Scientist: A lone arginine stands among the leucines and acidic residues of a site on our target, an anti-sigma factor antagonist from Geodermatophilaceae.

The target sequence is: MQFDVERTTVLGRPALTVRGELDIATAPHLAEAFESQLSQQPQCLVVDLTDTTFMDSSGARQLARIARRAAADGVSLEVVCPSANRPVRLVVDLLDLRALVPIVESPSLTDDEVGP

The 72-residue minibinder starts as: PFRERFRAWRRLYSAAEREAIAAAYGGARYRPFSPEVYEELRREMREAREAGLDFEELAEVIDSFVYRYYRA

Predicted complex (target, then binder):
């Protein structure tokens, strides 16, 4: 599968959908896409790894950099990585990446159905 | 002992070695790790954590392991 980072929308939020292999050769493309999104001064951003078929330590480093930058800029970040995505979850678990990156199973709903 | 091995791997893990790792991963020819290879990696990661390696150092352990796996 060819690597791709597409600007998408997830539950009304700007998102970057990452497809294919996120590794040393492709992590710069995610970095570039992230900087482009950040230039729009968003309040929130989703990085969607649902269709990411593989990730190595270079990909994990890029996600950590993204999380640091989003925090510094006050951007609410979610990184979607379903537990069913075993290849990516392997690296997430090996590096304890959840300590640095807000990894979630699925996109969070921004509005609860809870009343006033 | 682990830190000494780690420093030795870092010396071998140069820009040229990073390019070799990228070539091994960037193709459509990734080989899935067998259960045995995965358990070896998990063991090295446990040792690295016990030795106090931080996130960046742990990432380098993975890089080194993958490099050795594809070069073997």
């Amino acid at each position: 599968m060819q690597f791709d980072v597409e600007r998408t929308t997830v539950l009304g939020r700007p998102a970057l959908t990452v497809r294919g292999e996120l590794d040393i050769a492709t992590a710069p493309h995610l970095a570039e896409a992230f900087e482009s999104q950040l230039s729009q001064q968003p309040q929130c951003l989703v990085v969607d790894l649902t269709d990411t078929t593989f990730m190595d330590s270079s990909g994990a480093r890029q996600l950590a950099r993204i999380a640091r930058r989003a925090a510094a800029d006050g951007v609410s970040l979610e990184v979607v990585c379903p537990s069913a995505n075993r290849p990516v979850r392997l690296v997430v678990d090996l590096l304890d990446l959840r300590a640095l990156v807000p990894i979630v199973e699925s996109p969070s709903l921004t509005d609860d159905e809870v009343g006033p | 002992p682990f830190r000494e091995r780690f420093r030795a791997w870092r010396r071998l893990y140069s820009a040229a070695e990073r390019e070799a790792i990228a070539a091994a991963y960037g193709g459509a020819r990734y080989r899935p790790f067998s259960p045995e290879v995965y358990e070896e990696l998990r063991r090295e990661m446990r040792e690295a954590r016990e030795a106090g390696l931080d996130f960046e150092e742990l990432a380098e352990v993975i890089d080194s392991f993958v490099y050795r796996y594809y070069r073997a």

Colleague: The structures and outcomes I describe all come from computational prediction rather than measurement, so real binding may differ.

Scientist: The first candidate has Y25R/F55A/D63Q, in the binder's second and fourth helices. What do the old residues touch, and is this bad news for binding?

Colleague: The starting design has no reliable placement on the target, so their contacts are unknown. Yes, the prediction is bad news. The candidate also fails to settle, and I cannot separate the loss of two rings from the loss of a charge.

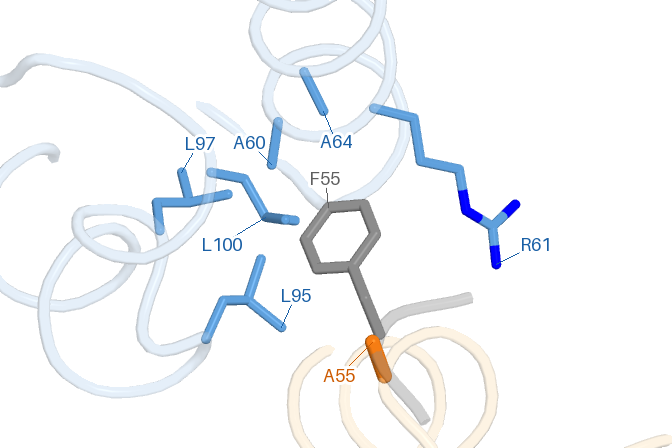
F55A is shown near target Ala60, Arg61 and Leu95, with the old side chain gray, the new one orange and target residues blue. Only one of the repeated predictions is pictured each time, with dashes for its possible hydrogen bonds; the discussion ignores those that don't recur across predictions.

Scientist: Is F55W/L58G, in the starting design's fourth helix, expected to increase affinity?

Colleague: No, a decrease is expected, and placement remains uncertain. Glycine may loosen the helix, or tryptophan may be too bulky.

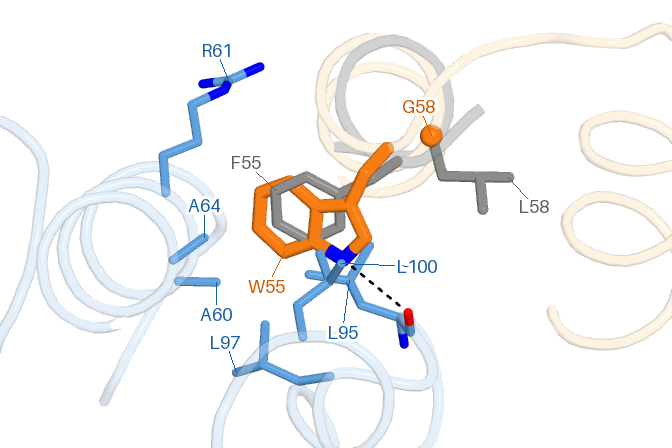
F55W/L58G is shown with target Arg61, Leu95, Leu97 and Leu100.

Scientist: Tell me if D63L, trading an acid for a hydrophobic side chain on that helix, compromises binding.

Colleague: Yes, predicted binding is compromised. The aspartate may be useful, but there are no dependable contacts to explain why.

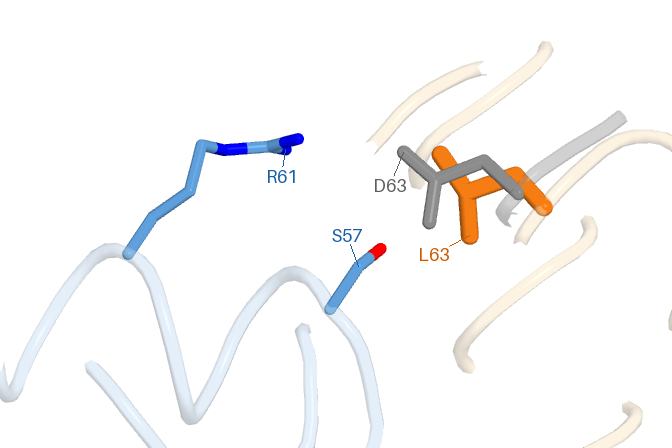
D63L is shown with target Ser57 and Arg61.

Scientist: Is F55M on its own bad news for binding?

Colleague: Yes, it is predicted to be, so the starting design remains the parent sequence. Neither docks convincingly, though flexible methionine may be a poor stand-in for a flat ring.

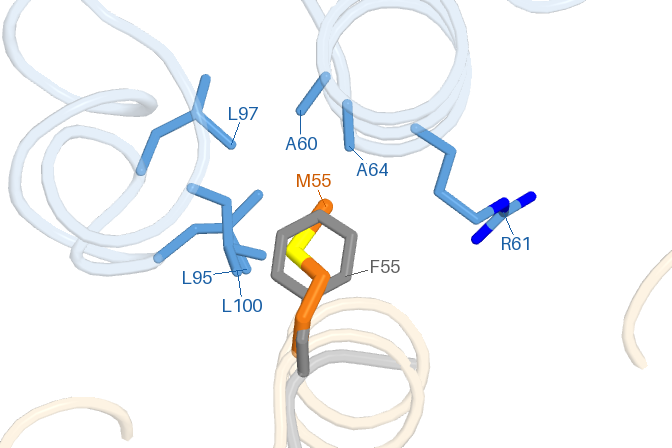
F55M is shown with target Ala60, Ala64, Leu95 and Leu97.

Scientist: I62L only moves a side-chain branch in the fourth helix. Is it expected to increase affinity?

Colleague: Yes, an increase is expected, and this becomes the parent sequence. The binder now takes a defined position, with its Leu62 against target Leu95. Leucine favors helices more than isoleucine does, and its shape may fit this hydrophobic surface better.

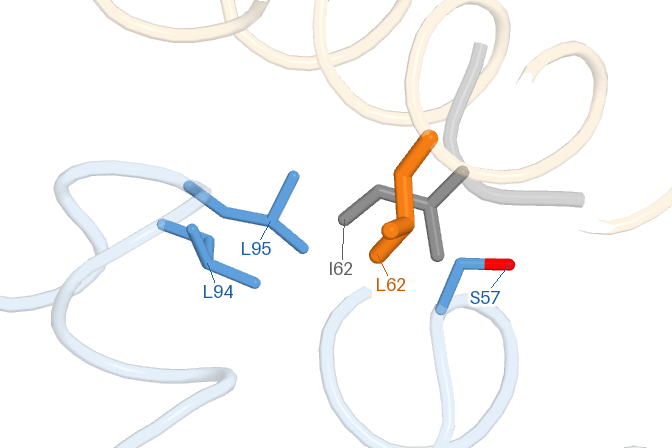
I62L is shown with target Ser57, Leu94 and Leu95.

Scientist: Binder Gly27, in the second helix, grazes target Phe54, while binder Leu62 rests on target Leu95. Tell me if G27R/L62I compromises binding.

Colleague: Yes, modelled binding suffers, and the defined placement disappears. Undoing the helpful leucine is the likely cause, although the arginine could contribute.

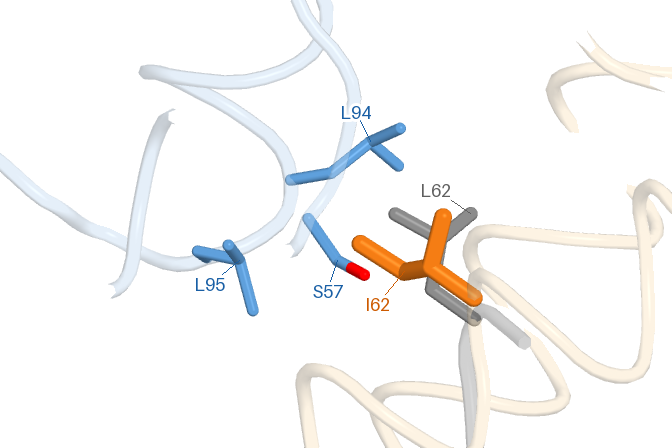
L62I is shown with target Ser57, Leu94 and Leu95.

Scientist: Next is R42G/F55N/E60R. Binder Arg42, in the third helix, brushes target Leu90 and Leu94, and binder Glu60 just reaches target Arg61. Binder Phe55 nestles among target Ala60, Arg61, Ala64, Leu95, Leu97 and Leu100. Is this bad news?

Colleague: Yes, very bad news for predicted binding, and the candidate has no clear position. Putting polar asparagine into a largely hydrophobic pocket is a plausible cause, but the three substitutions are not separated.

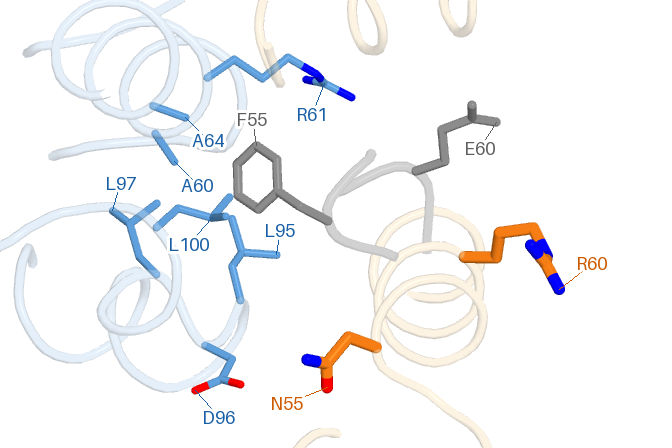
F55N/E60R is shown near target Arg61, Leu95 and Leu97, with the candidate laid onto the earlier design's pose.

Scientist: Binder Arg49, in the third helix, hydrogen-bonds to the backbone of target Leu94, and binder Leu62 contacts target Leu95. Is R49K/L62S expected to increase affinity?

Colleague: No, a decrease is expected, and docking becomes uncertain. Small, polar serine may give up hydrophobic packing, though this pair alone cannot show which substitution is responsible.

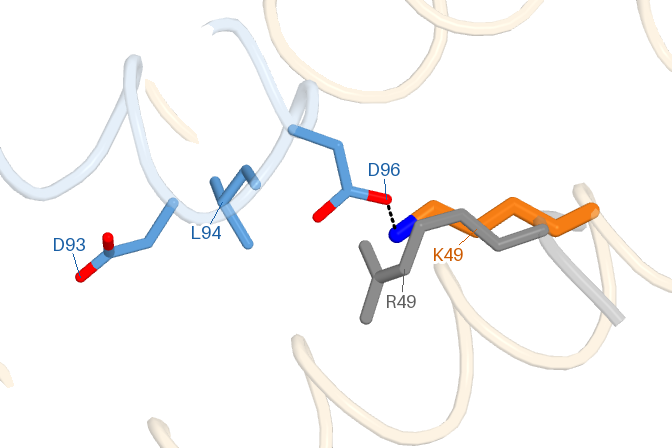
R49K is shown with target Asp93, Leu94 and Asp96.

Scientist: Then tell me if R49K alone, replacing that same hydrogen-bonding arginine, compromises binding.

Colleague: It doesn't; it strengthens predicted binding and joins the parent sequence. Binder Lys49 hydrogen-bonds to the backbones of target Asp93 and Leu94, and lies against target Asp96 in a salt bridge. Elsewhere, binder Glu19 gains contact with target Ile24. Lysine's compact charged tip seems to suit this cluster of oxygens, which points to L62S as the previous candidate's problem.

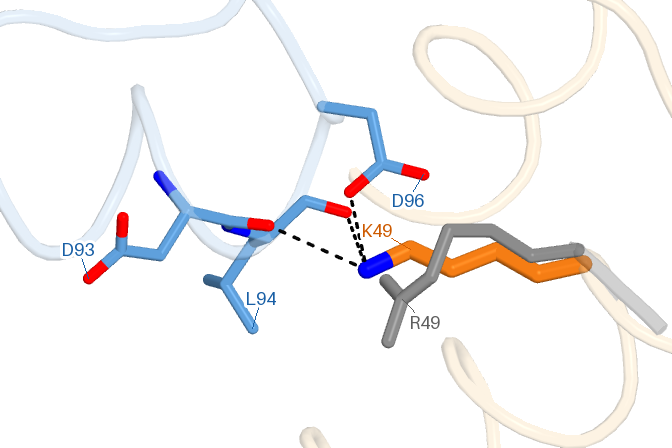
R49K is shown with target Asp93, Leu94 and Asp96.

Scientist: Binder Gly27 now has no persistent contact, and binder Tyr38, in the third helix, leans on target Leu90. Is G27K/Y38L bad news for binding?

Colleague: No, the prediction is good news, and both are carried forward. Binder Lys27 forms salt bridges with target Glu21 and Asp23, while binder Leu38 keeps the contact with target Leu90. Charge pairing could explain the gain, but neither substitution appears alone.

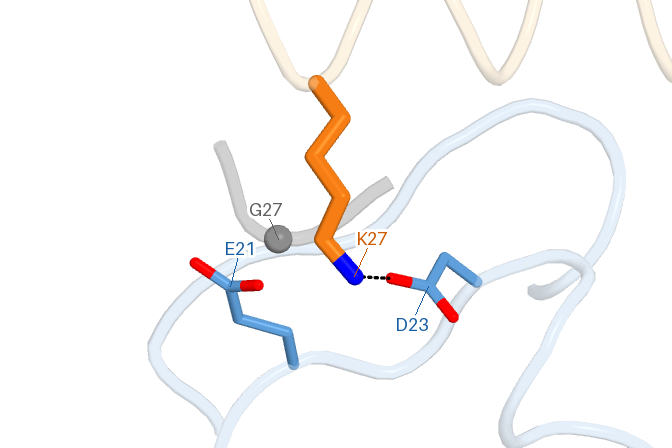
G27K is shown near target Glu21 and Asp23, with the old binder laid onto the new pose.

Scientist: Binder Leu53 sits in a loop with no lasting target contact. Is L53F expected to increase affinity?

Colleague: No, essentially no change is expected. The ring finds no partner on the target either, and the parent sequence keeps its leucine.

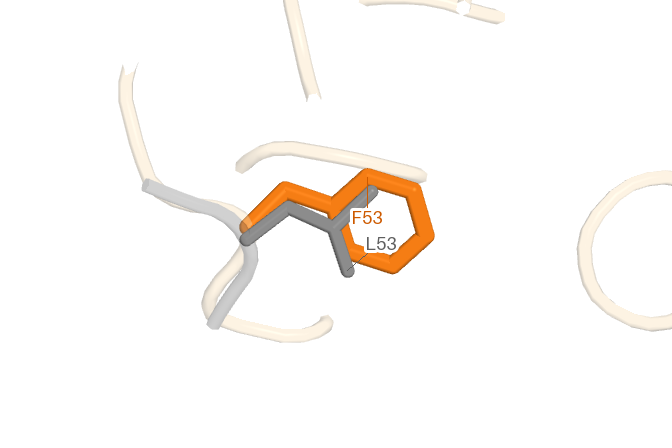
L53F is shown with no target residue close enough to draw.

Scientist: Consider G26A/F33M/R42K. Binder Gly26, in the second helix, and Phe33, in a loop, do not engage the target, while its Arg42 skims target Leu90 and Leu94. Tell me if this compromises binding.

Colleague: It doesn't; computed binding strengthens, and all three enter the parent sequence. Binder Lys42 only grazes target Leu94 and the other two remain unengaged, so the contacts do not explain the gain. Alanine might steady the helix.

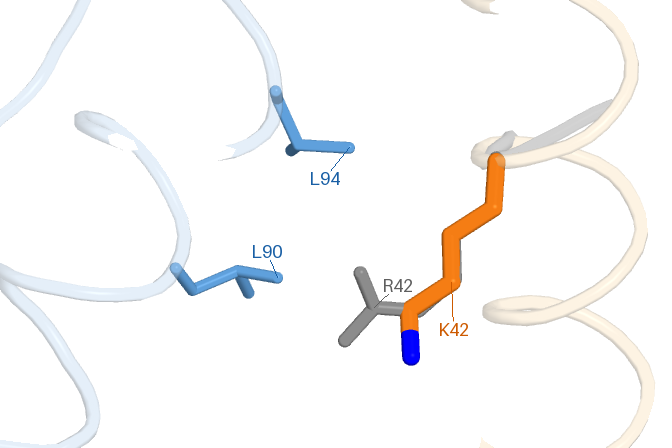
R42K is shown with target Leu90 and Leu94.

Scientist: Binder Arg29, in the second helix, lies against target Phe54 and Glu21, forming a salt bridge with the latter. Binder Ala59, in the fourth, lightly touches target Ser57, Arg61 and Leu95. Is R29Q/A59Q bad news?

Colleague: Yes, predicted binding is far worse. Binder Gln29 retains only target Phe54. Binder Gln59 presses on all three of its neighbors, hydrogen-bonding to target Arg61 and the backbone of target Ser57, yet binder Asp63 loses its salt bridge to that arginine. The larger side chain may crowd this spot, though either substitution could be costly.

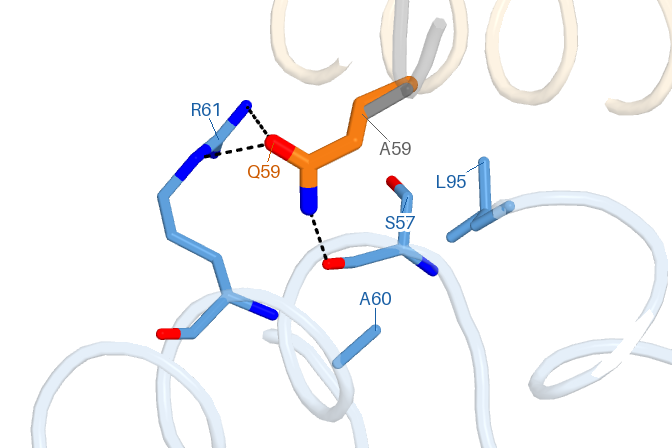
A59Q is shown with target Ser57, Ala60, Arg61 and Leu95.

Scientist: In the parent sequence, Asp63 has that salt bridge and a hydrogen bond to target Ser57. Is D63N expected to increase affinity?

Colleague: No, a decrease is expected. Asparagine keeps the hydrogen bond but loses the salt bridge to target Arg61. Since the two side chains are nearly the same size, the negative charge is probably what matters.

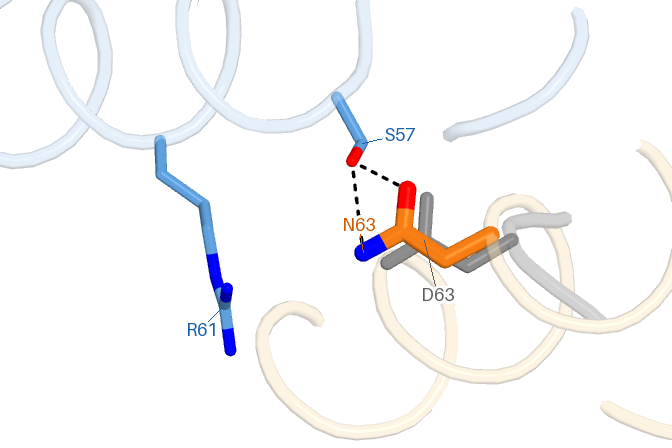
D63N is shown with target Ser57 and Arg61.

Scientist: Neither Pro1, at the binder's tip, nor Tyr30, in its second helix, holds on to the target. Tell me if P1G/Y30L compromises binding.

Colleague: No, predicted binding is intact and about the same. Neither new residue makes a stable contact. Binder Arg18 gains one with target Ile24, without evident benefit, and the parent sequence stays as it is.

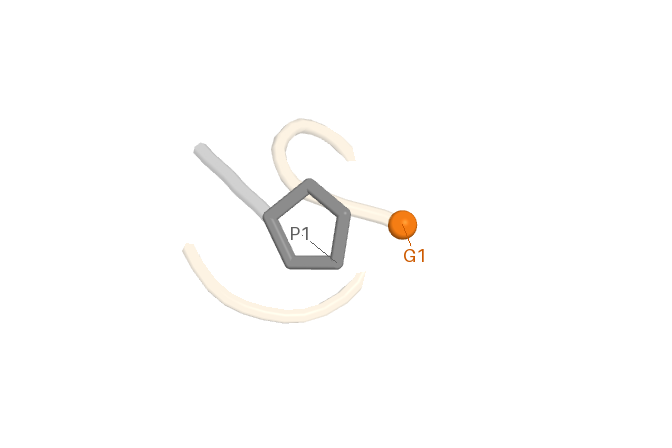
P1G is shown with the old binder laid onto the new pose and no target residue near enough to draw.

Scientist: Binder Ala8, in the first helix, has no regular target contact, while binder Arg29 still meets target Phe54 and pairs with target Glu21. Is A8E/R29L bad news for binding?

Colleague: No, it is good news in the prediction, and both are kept. Binder Glu8 stays unengaged, and binder Leu29 packs against target Glu21 and Phe54 without a salt bridge. Hydrophobic contact may serve well enough here, although I cannot divide the credit. That bridge seems dispensable, which casts more suspicion on A59Q in the earlier pair.

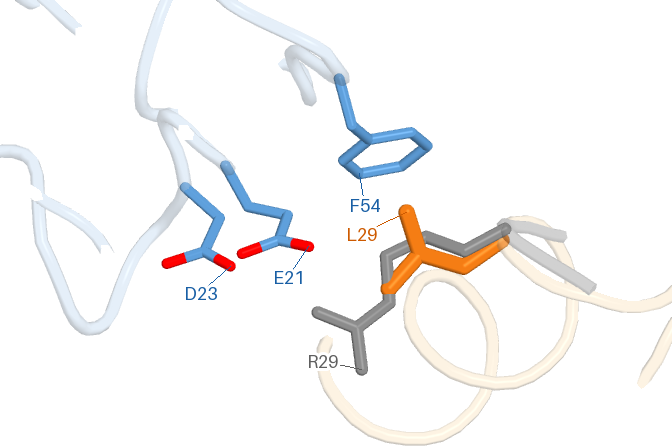
R29L is shown with target Glu21, Asp23 and Phe54.

Scientist: Which design is best overall?

Colleague: That candidate, which carries A8E/G26A/G27K/R29L/F33M/Y38L/R42K/R49K/I62L. It is predicted to bind far better than the start, with a confidently modelled interface.

Its sequence is: PFRERFREWRRLYSAAEREAIAAAYAKALYRPMSPEVLEELKREMREAKEAGLDFEELAEVLDSFVYRYYRA

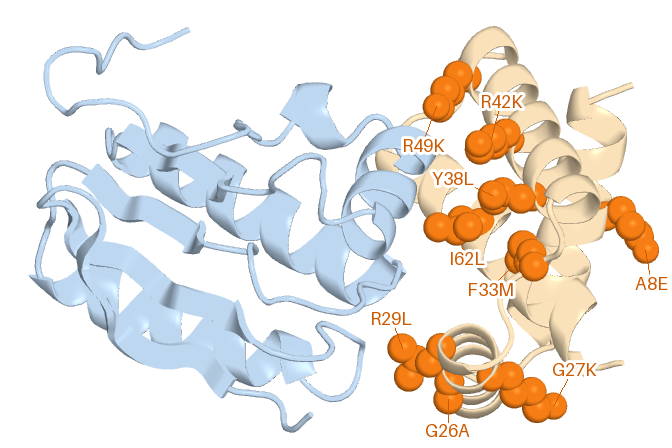
The whole final complex is shown with the target pale blue, the binder pale orange and side chains that differ from the start as orange spheres.

Scientist: So what does this target want from a binder?

Colleague: The predictions favor a hydrophobic center. Binder Phe55 fills the pocket lined by target Ala60, Ala64, Leu95, Leu97 and Leu100, and binder Leu58 and Leu62 cover target Leu95. Binder Leu41 and Met45 meet target Leu94, and binder Leu38 meets target Leu90. To one side, binder Tyr25 and Leu29 cover target Phe54.

Around that center, they favor matched charges: binder Glu56 and Asp63 for target Arg61, and lysine at binder position 49 for target Asp96 and the nearby backbone. Lysine at binder position 27 may help too, though its salt bridges are not among the final design's main contacts.

In the binder, the predictions argue against replacing Phe55, even with methionine, putting isoleucine or serine at position 62, or removing the charge at 63. More tentatively, since these come only alongside other substitutions, they disfavor glycine at 58 and a side chain as large as glutamine at 59.